# Designing a minibinder against Massilia frigida pilin

Target, pilin from Massilia frigida: VALPAYQDYVAKTKVTAAADEAAGGRTGIDTEVMQSPNLSAAAAMQATKMQAESINCTITTTAATAGVVDLSCTIKGGPASVTGKTVTWSRATSGNWTCKAIGVAAEHTTPSCPP

Starting binder: MSLVDIIRAKRDRVREIVERRGYSEDSPASRDDIRAIVRYLDDLYRRVAEAGGAPENLEFIALLREQLRARAQAPGPNPLVSFRRQLDDLL

The predicted pose of the binder on its target:
Amino acid sequence: VALPAYQDYVAKTKVTAAADEAAGGRTGIDTEVMQSPNLSAAAAMQATKMQAESINCTITTTAATAGVVDLSCTIKGGPASVTGKTVTWSRATSGNWTCKAIGVAAEHTTPSCPP
Amino acid sequence: MSLVDIIRAKRDRVREIVERRGYSEDSPASRDDIRAIVRYLDDLYRRVAEAGGAPENLEFIALLREQLRARAQAPGPNPLVSFRRQLDDLL
Repeated sequence: VALPAYQDYVAKTKVTAAADEAAGGRTGIDTEVMQSPNLSAAAAMQATKMQAESINCTITTTAATAGVVDLSCTIKGGPASVTGKTVTWSRATSGNWTCKAIGVAAEHTTPSCPP
Repeated sequence: MSLVDIIRAKRDRVREIVERRGYSEDSPASRDDIRAIVRYLDDLYRRVAEAGGAPENLEFIALLREQLRARAQAPGPNPLVSFRRQLDDLL
């Protein structure tokens, strides 16, 4: 009976970690796209200064096109409700970043990174 | 001790350090502050285990330790500020 509450805490812990870790790569991308708004996916990933694999995430990016780029964490570990799901920070041409926790139930997300 | 009690106690300890140091998202965190929180989690784990606490509580303490260490190793915001935010979100 206590296990459902535990699993919810673990799920939310993994989702918030994914958003926080991926958020860390935004500044590097901002810097690079100011100089070169079109980057290959490899260049965008290098710009994050992140390792591709962490305990919480497999980190990927799309190519940057006119400053538009996605920076994603695919969640490692945690309950089936969140493992393998993707938290994506999306950069608009304006330079604004928004976050989505794709495929994640609302109760495991935060207002700053909704499903 | 319940999972909520564990989360709240850790959040309060991390908040105290963040406020005392004046850490912001952009501040580097002292390794001594990070080690202190890790040590507190290790001490809590040991006390809960010795008292015969529920395996879920032990696993959750270990998870929190893992999350703090991961934040300390990644680029991005101050690991204690972000860890406090994570703990706040759980409550």

Every structure and binding effect described here was predicted by computer, not measured.

## Helix 3 and the adjoining loop

Given Leu3Gln, Leu63Ile and Arg71Gly in round 1, the model expected greatly diminished binding. The binder's Leu3 had rested on target Tyr6 and Tyr9, Leu63 on target Val10 and Thr13, and Arg71 had formed a salt bridge with target Asp20. The variant could not be placed reliably, perhaps because it sacrificed both nonpolar packing and a charge pair.

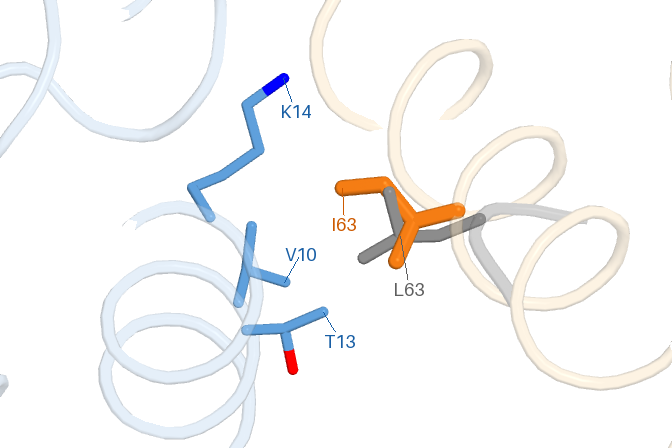
Leu63Ile beside target Val10, Thr13 and Lys14, with the old side chain gray, the new one orange and target residues blue. These views use one predicted model apiece and draw its polar contacts as dashes; the text goes by what most predictions agree on, which may be fewer bonds.

Round 2 brought Glu56Phe, Pro75Glu and Asp89Gly, which sharply weakened predicted binding. The original residues had touched target Tyr6, Met50, and Lys12 and Thr110, respectively. No trustworthy complex emerged, although glycine's tendency to loosen helices offered one possible reason.

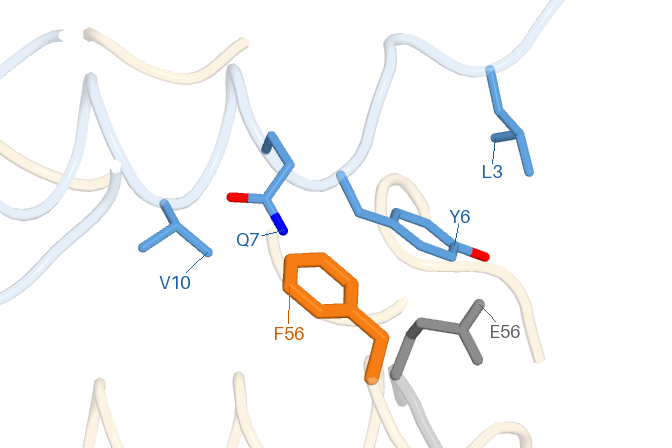
Glu56Phe near target Leu3, Tyr6, Gln7 and Val10.

In terms of predicted binding, round 3's Ala51Glu, Leu63Phe and Pro75Lys were an improvement over the starting design, and all were kept. Phe63 retained leucine's packing on target Val10 and Thr13, while binder position 51 still made no lasting contact. Pro75 had reached only target Met50, but the longer Lys75 also lay against Gly24 and Lys49.

Elsewhere, the binder's Ala74 settled on target Glu21, and Ser82 hydrogen-bonded to target Asp20. Hydrogen bonds to target Tyr6, Lys12 and Thr16 disappeared, and binder Arg71 now rested on target Ala17 instead of pairing with Asp20. Broader packing may have outweighed these losses, but no change was tested alone.

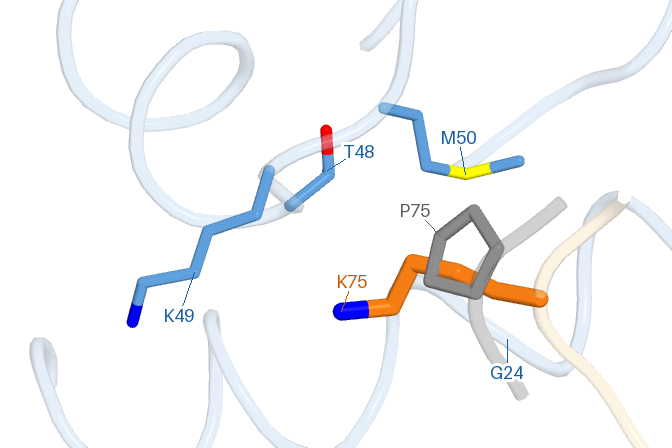
Pro75Lys among target Gly24, Thr48, Lys49 and Met50.

In round 4, Phe60Leu, Phe63Gln and Arg71Asp pushed predicted binding steeply downward, leaving the binder's position uncertain. Its phenylalanines had together covered target Tyr6, Tyr9, Val10 and Thr13, and smaller or polar replacements probably suited that largely nonpolar surface less well. Asp71 may also have been repelled by target Asp20.

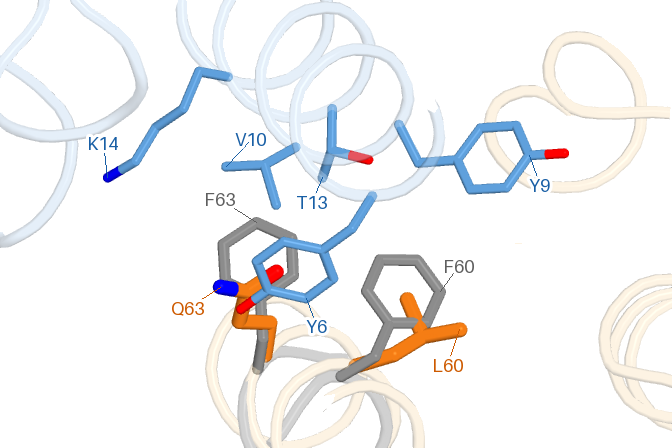
Phe63Gln and Phe60Leu, overlaid on the earlier pose, with target Tyr6, Tyr9, Val10 and Thr13.

With round 5's Glu66Tyr, Gln67Ser and Ala74Leu, the model suggested that the binder would bind much worse. Glu66 had leaned on target Ile55 and Ala74 on target Glu21, while Gln67 had touched target Thr13 and hydrogen-bonded to Asn56. Serine was perhaps too short to do both jobs, but there was no dependable structure to check.

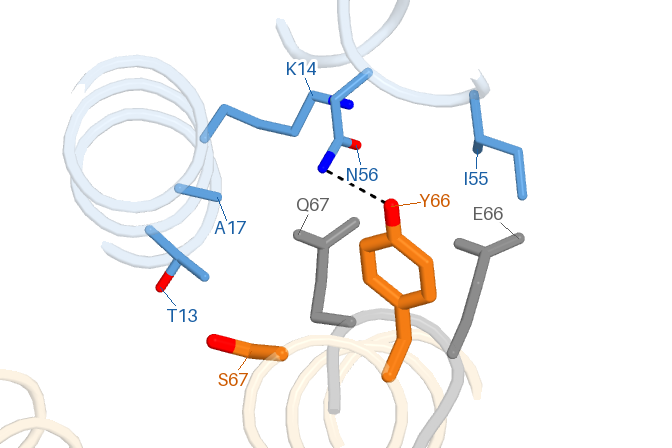
Glu66Tyr and Gln67Ser near target Thr13, Ile55 and Asn56.

Given Gln67Glu and Lys75Gln in round 6, the model expected far poorer binding and found no convincing arrangement. Glutamate has glutamine's shape, but its side chain cannot donate a hydrogen bond, which may have mattered beside target Asn56. Gln75 also shortened the side chain that had spanned target Gly24, Lys49 and Met50.

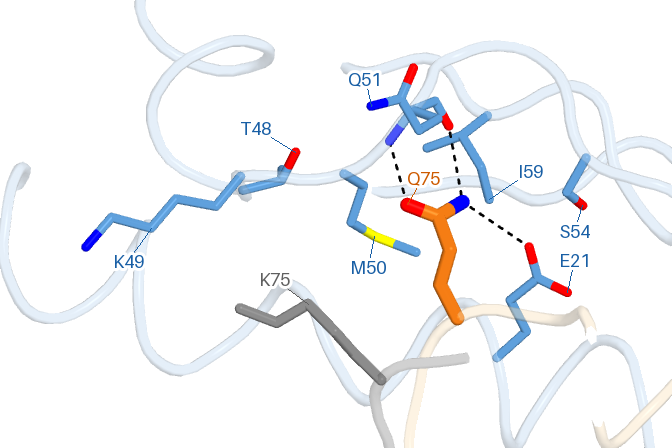
Lys75Gln near target Glu21, Thr48, Lys49 and Met50.

Round 7's Glu59Arg, Glu66Gln and Gly76Gln weakened predicted binding. Arg59 packed on target Tyr6, which Glu59 had only grazed, and Gln66 stayed on target Ile55. However, Gln76 lost glycine's faint touch on target Asp20 and Gly24, and the binder's Ala74 left target Glu21. The loop may have needed glycine's flexibility to lie close, a need that new packing by binder Gln86 on target Thr13 apparently did not offset.

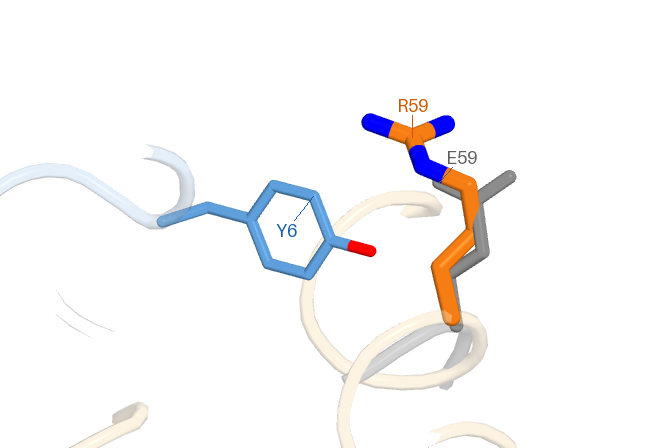
Glu59Arg beside target Tyr6.

For predicted binding, round 8's Glu66Leu, Ala74Lys and Gly76Lys were a long step backward from the best design so far. Leucine might seem a natural partner for target Ile55, as might lysines for target Asp20 and Glu21, yet no reliable complex formed. Long side chains possibly crowded a loop where alanine and glycine had approached the target closely.

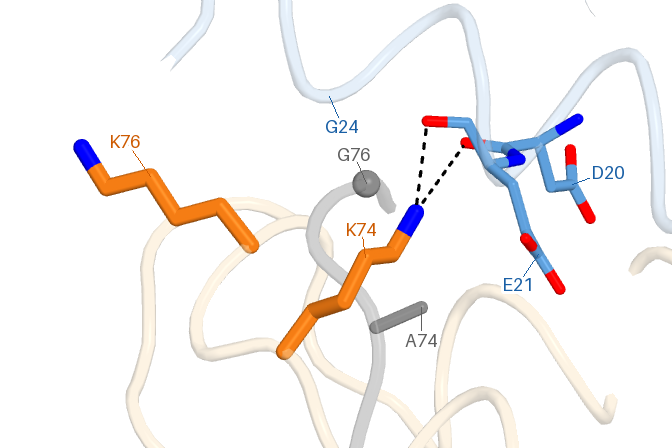
Ala74Lys and Gly76Lys near target Asp20, Glu21 and Gly24.

## The flanking helices and the Tyr6–Tyr9 patch

In round 9, Ala9Leu, Glu50Arg and Gln86Ala pushed predicted binding strongly upward, and all were carried forward. Binder positions 9 and 50 had no steady partner on the target before or after, and Ala86 packed on target Thr16 as glutamine had. The contacts therefore did not explain the gain, though alanine's preference for helices or better internal packing could have contributed.

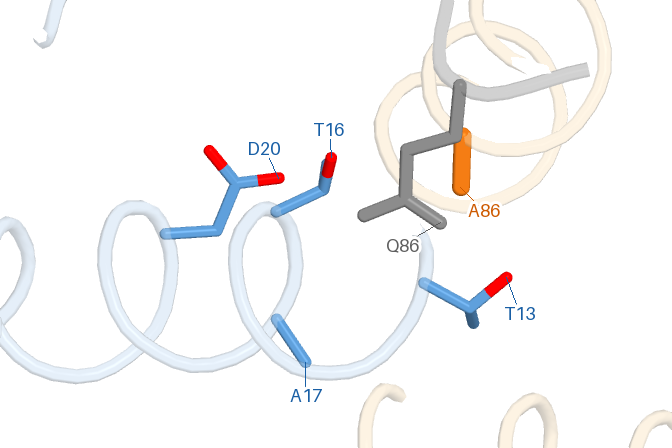
Gln86Ala beside target Thr13, Thr16, Ala17 and Asp20.

Carrying Phe60Leu and Arg71Tyr in round 10, the binder was predicted to bind far worse, with no well-defined placement. Phe60 had nestled against target Tyr6, Tyr9 and Val10, and Arg71 against target Ala17. The result echoed round 4 and suggested that leucine could not replace the aromatic ring, although position 71 changed both times too.

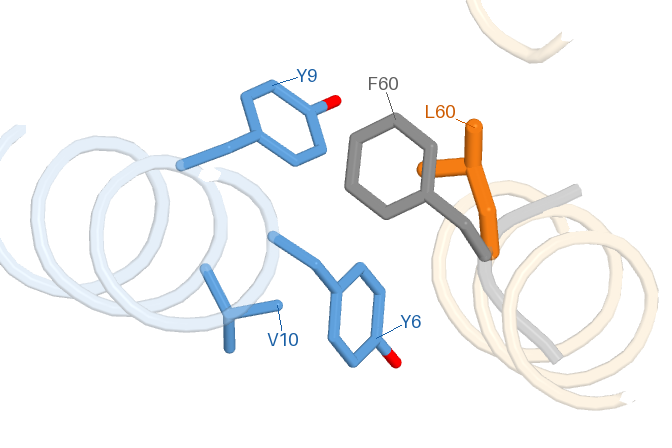
Phe60Leu against target Tyr6, Tyr9 and Val10.

Given Leu3Pro and Ile7Leu in round 11, the model expected markedly diminished binding. Leu7 kept isoleucine's contact with target Tyr9, but Pro3 touched only target Tyr6, whereas Leu3 had bridged both tyrosines. Proline's short reach, or its effect on helix 1, plausibly cost more than was gained by a new hydrogen bond from binder Asn57 to target Tyr6.

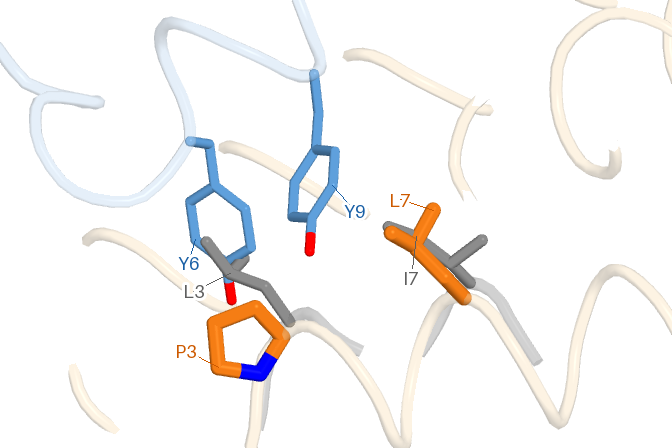
Leu3Pro and Ile7Leu beside target Tyr6 and Tyr9.

## Around target Asn56 and Met50

Round 12 combined Ile6Arg, Gln67Glu and Lys75Pro, which greatly weakened predicted binding and left the docking unresolved. The binder's Ile6 had made no steady target contact, so any harm there may have been to the fold. Glu67 again altered the partner of target Asn56, while proline at 75 had earlier reached target Met50 but neither Gly24 nor Lys49.

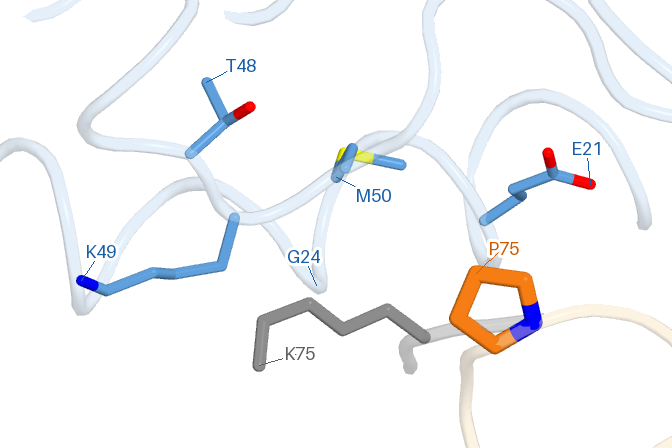
Lys75Pro near target Gly24, Lys49 and Met50.

In predicted binding, round 13's Ala70Met and Lys75His fell well behind the best design so far. Met70 extended alanine's contact with target Ile55 to Asn56, and His75 hydrogen-bonded to the backbone of target Gly24, keeping Met50 but losing Lys49. Binder Asp89 also gripped target Lys12 and Thr110 again. However, binder Glu66 left target Ile55, and Gln67 lost its bond to target Asn56. Methionine may have crowded those neighbours, so that the new contacts came at the expense of more useful ones.

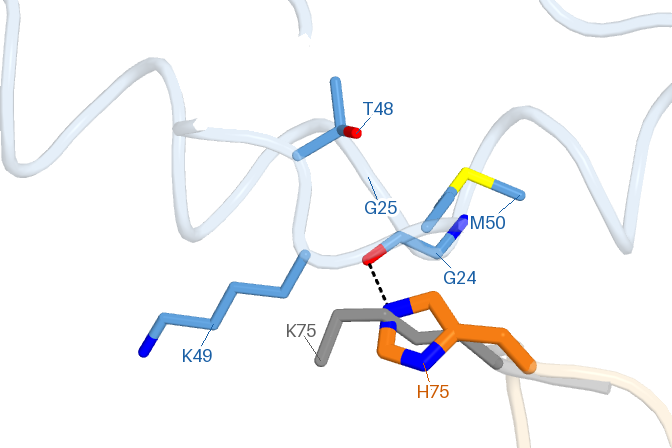
Lys75His near target Gly24, Lys49 and Met50.

In round 14, Leu3Met, Phe63Trp and Ala74Gly drove predicted binding far downward, and no credible complex remained. Each altered a packing residue: Leu3 on the target's tyrosines, Phe63 on its Val10 and Thr13, and Ala74 on its Glu21. Tryptophan may have been too bulky, while glycine removed alanine's methyl group altogether.

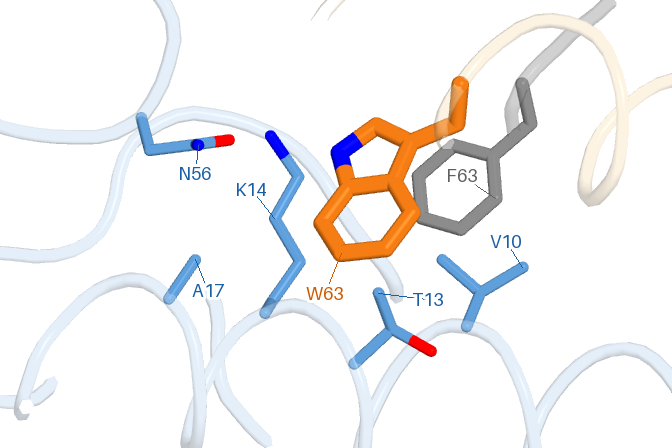
Phe63Trp, overlaid on the earlier pose, near target Val10, Thr13 and Lys14.

With Gln67Lys, Gly76Phe and Asp89Glu in round 15, the binder looked likely, in the model, to bind much worse. Lys67 replaced the neutral partner of target Asn56 with a charge, and Phe76 added bulk beside target Asp20 and Gly24. Asp89 had only brushed target Lys12, Thr16 and Thr110. The placement was too uncertain to show which change mattered.

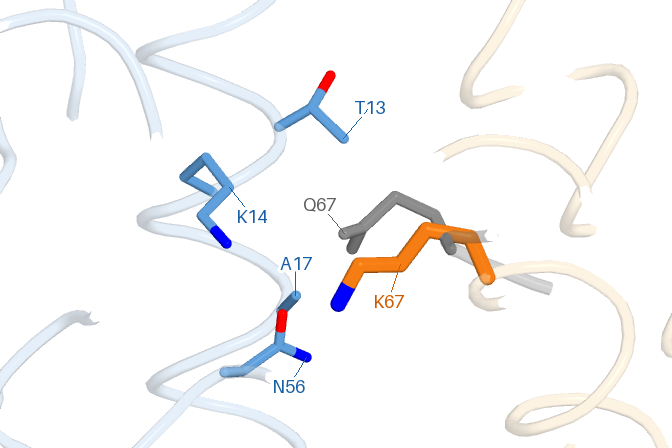
Gln67Lys near target Thr13, Lys14, Ala17 and Asn56.

## Helices 1, 3 and 4

Given Lys10Ile and Asp89Thr in round 16, the model expected improved binding, and both were retained. Binder position 10 still had no lasting target contact, and Thr89 skimmed target Lys12, Thr16 and Thr110 just as aspartate had. Nothing in these contacts accounted for the improvement.

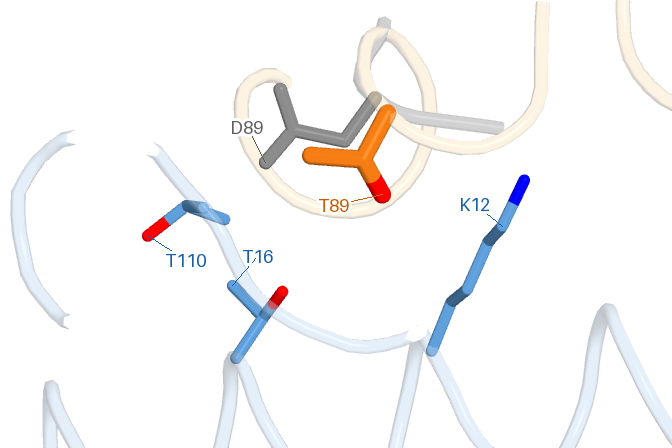
Asp89Thr near target Lys12, Thr16 and Thr110.

Round 17's Phe63Leu, Ser82Asp and Arg85His severely weakened predicted binding, with no secure pose. Phe63 had by then covered target Lys14 as well as Val10 and Thr13. Ser82 and Arg85 had held target Asp20 through a hydrogen bond and a salt bridge. Since Leu63 had been tolerated at the start, the likelier problem was facing that acid with another acid and a mostly uncharged histidine.

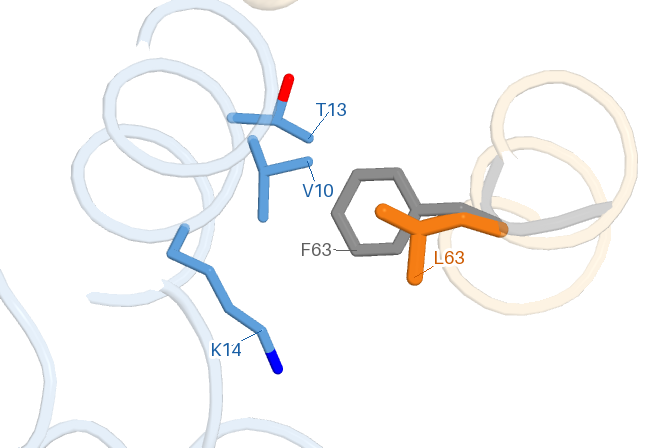
Phe63Leu, overlaid on the earlier pose, beside target Val10, Thr13 and Lys14.

In terms of predicted binding, round 18's Ile7His, Glu59Gly and Glu66Arg were a large step backward. The replaced residues had packed on target Tyr9, Tyr6 and Ile55, respectively. The model could not place the variant with confidence, possibly because histidine made a nonpolar contact more polar and glycine loosened helix 3.

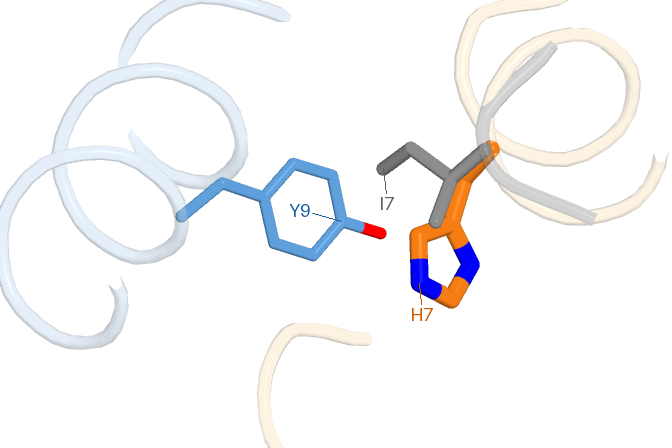
Ile7His, overlaid on the earlier pose, beside target Tyr9.

## The whole interface

The best design overall came from round 16 and carried the changes of rounds 3, 9 and 16. It had a confidently modelled interface and far better predicted binding than the start.

Final binder: MSLVDIIRLIRDRVREIVERRGYSEDSPASRDDIRAIVRYLDDLYRRVAREGGAPENLEFIAFLREQLRARAQAKGPNPLVSFRRALDTLL

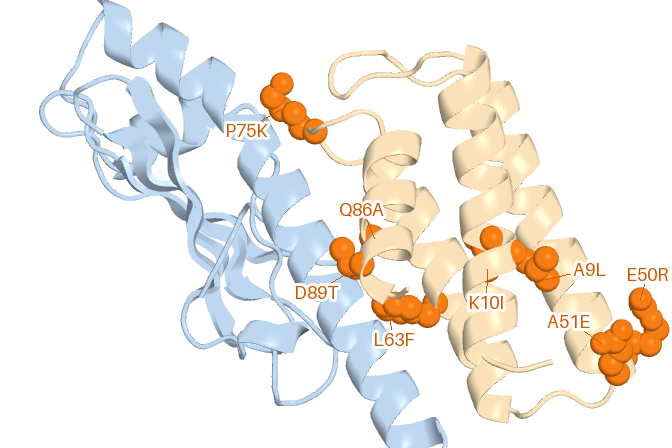
The final complex, with the target pale blue, the binder pale orange and side chains that differ from the start as orange spheres.

Because changes always came in groups, preferences at single positions remained inferences. The predictions favored nonpolar cover for the target's Tyr6, Tyr9, Val10 and Thr13, supplied by binder Leu3, Ile7, Phe60, Phe63 and Leu90. They also favored a neutral amide, Gln67, facing target Asn56, with Glu66 and a small Ala70 on target Ile55. Target Asp20 was best served by a hydrogen-bond donor and a positive charge, Ser82 and Arg85, with binder Arg71 nearby on target Ala17.

In the binder's loop, the predictions favored small residues at 74 and 76 around a long Lys75 reaching target Gly24, Lys49 and Met50. They argued against adding bulk beside that lysine or at 70, shrinking Phe60, charging position 67, putting glycine into the contacting helices, or placing an acid opposite target Asp20.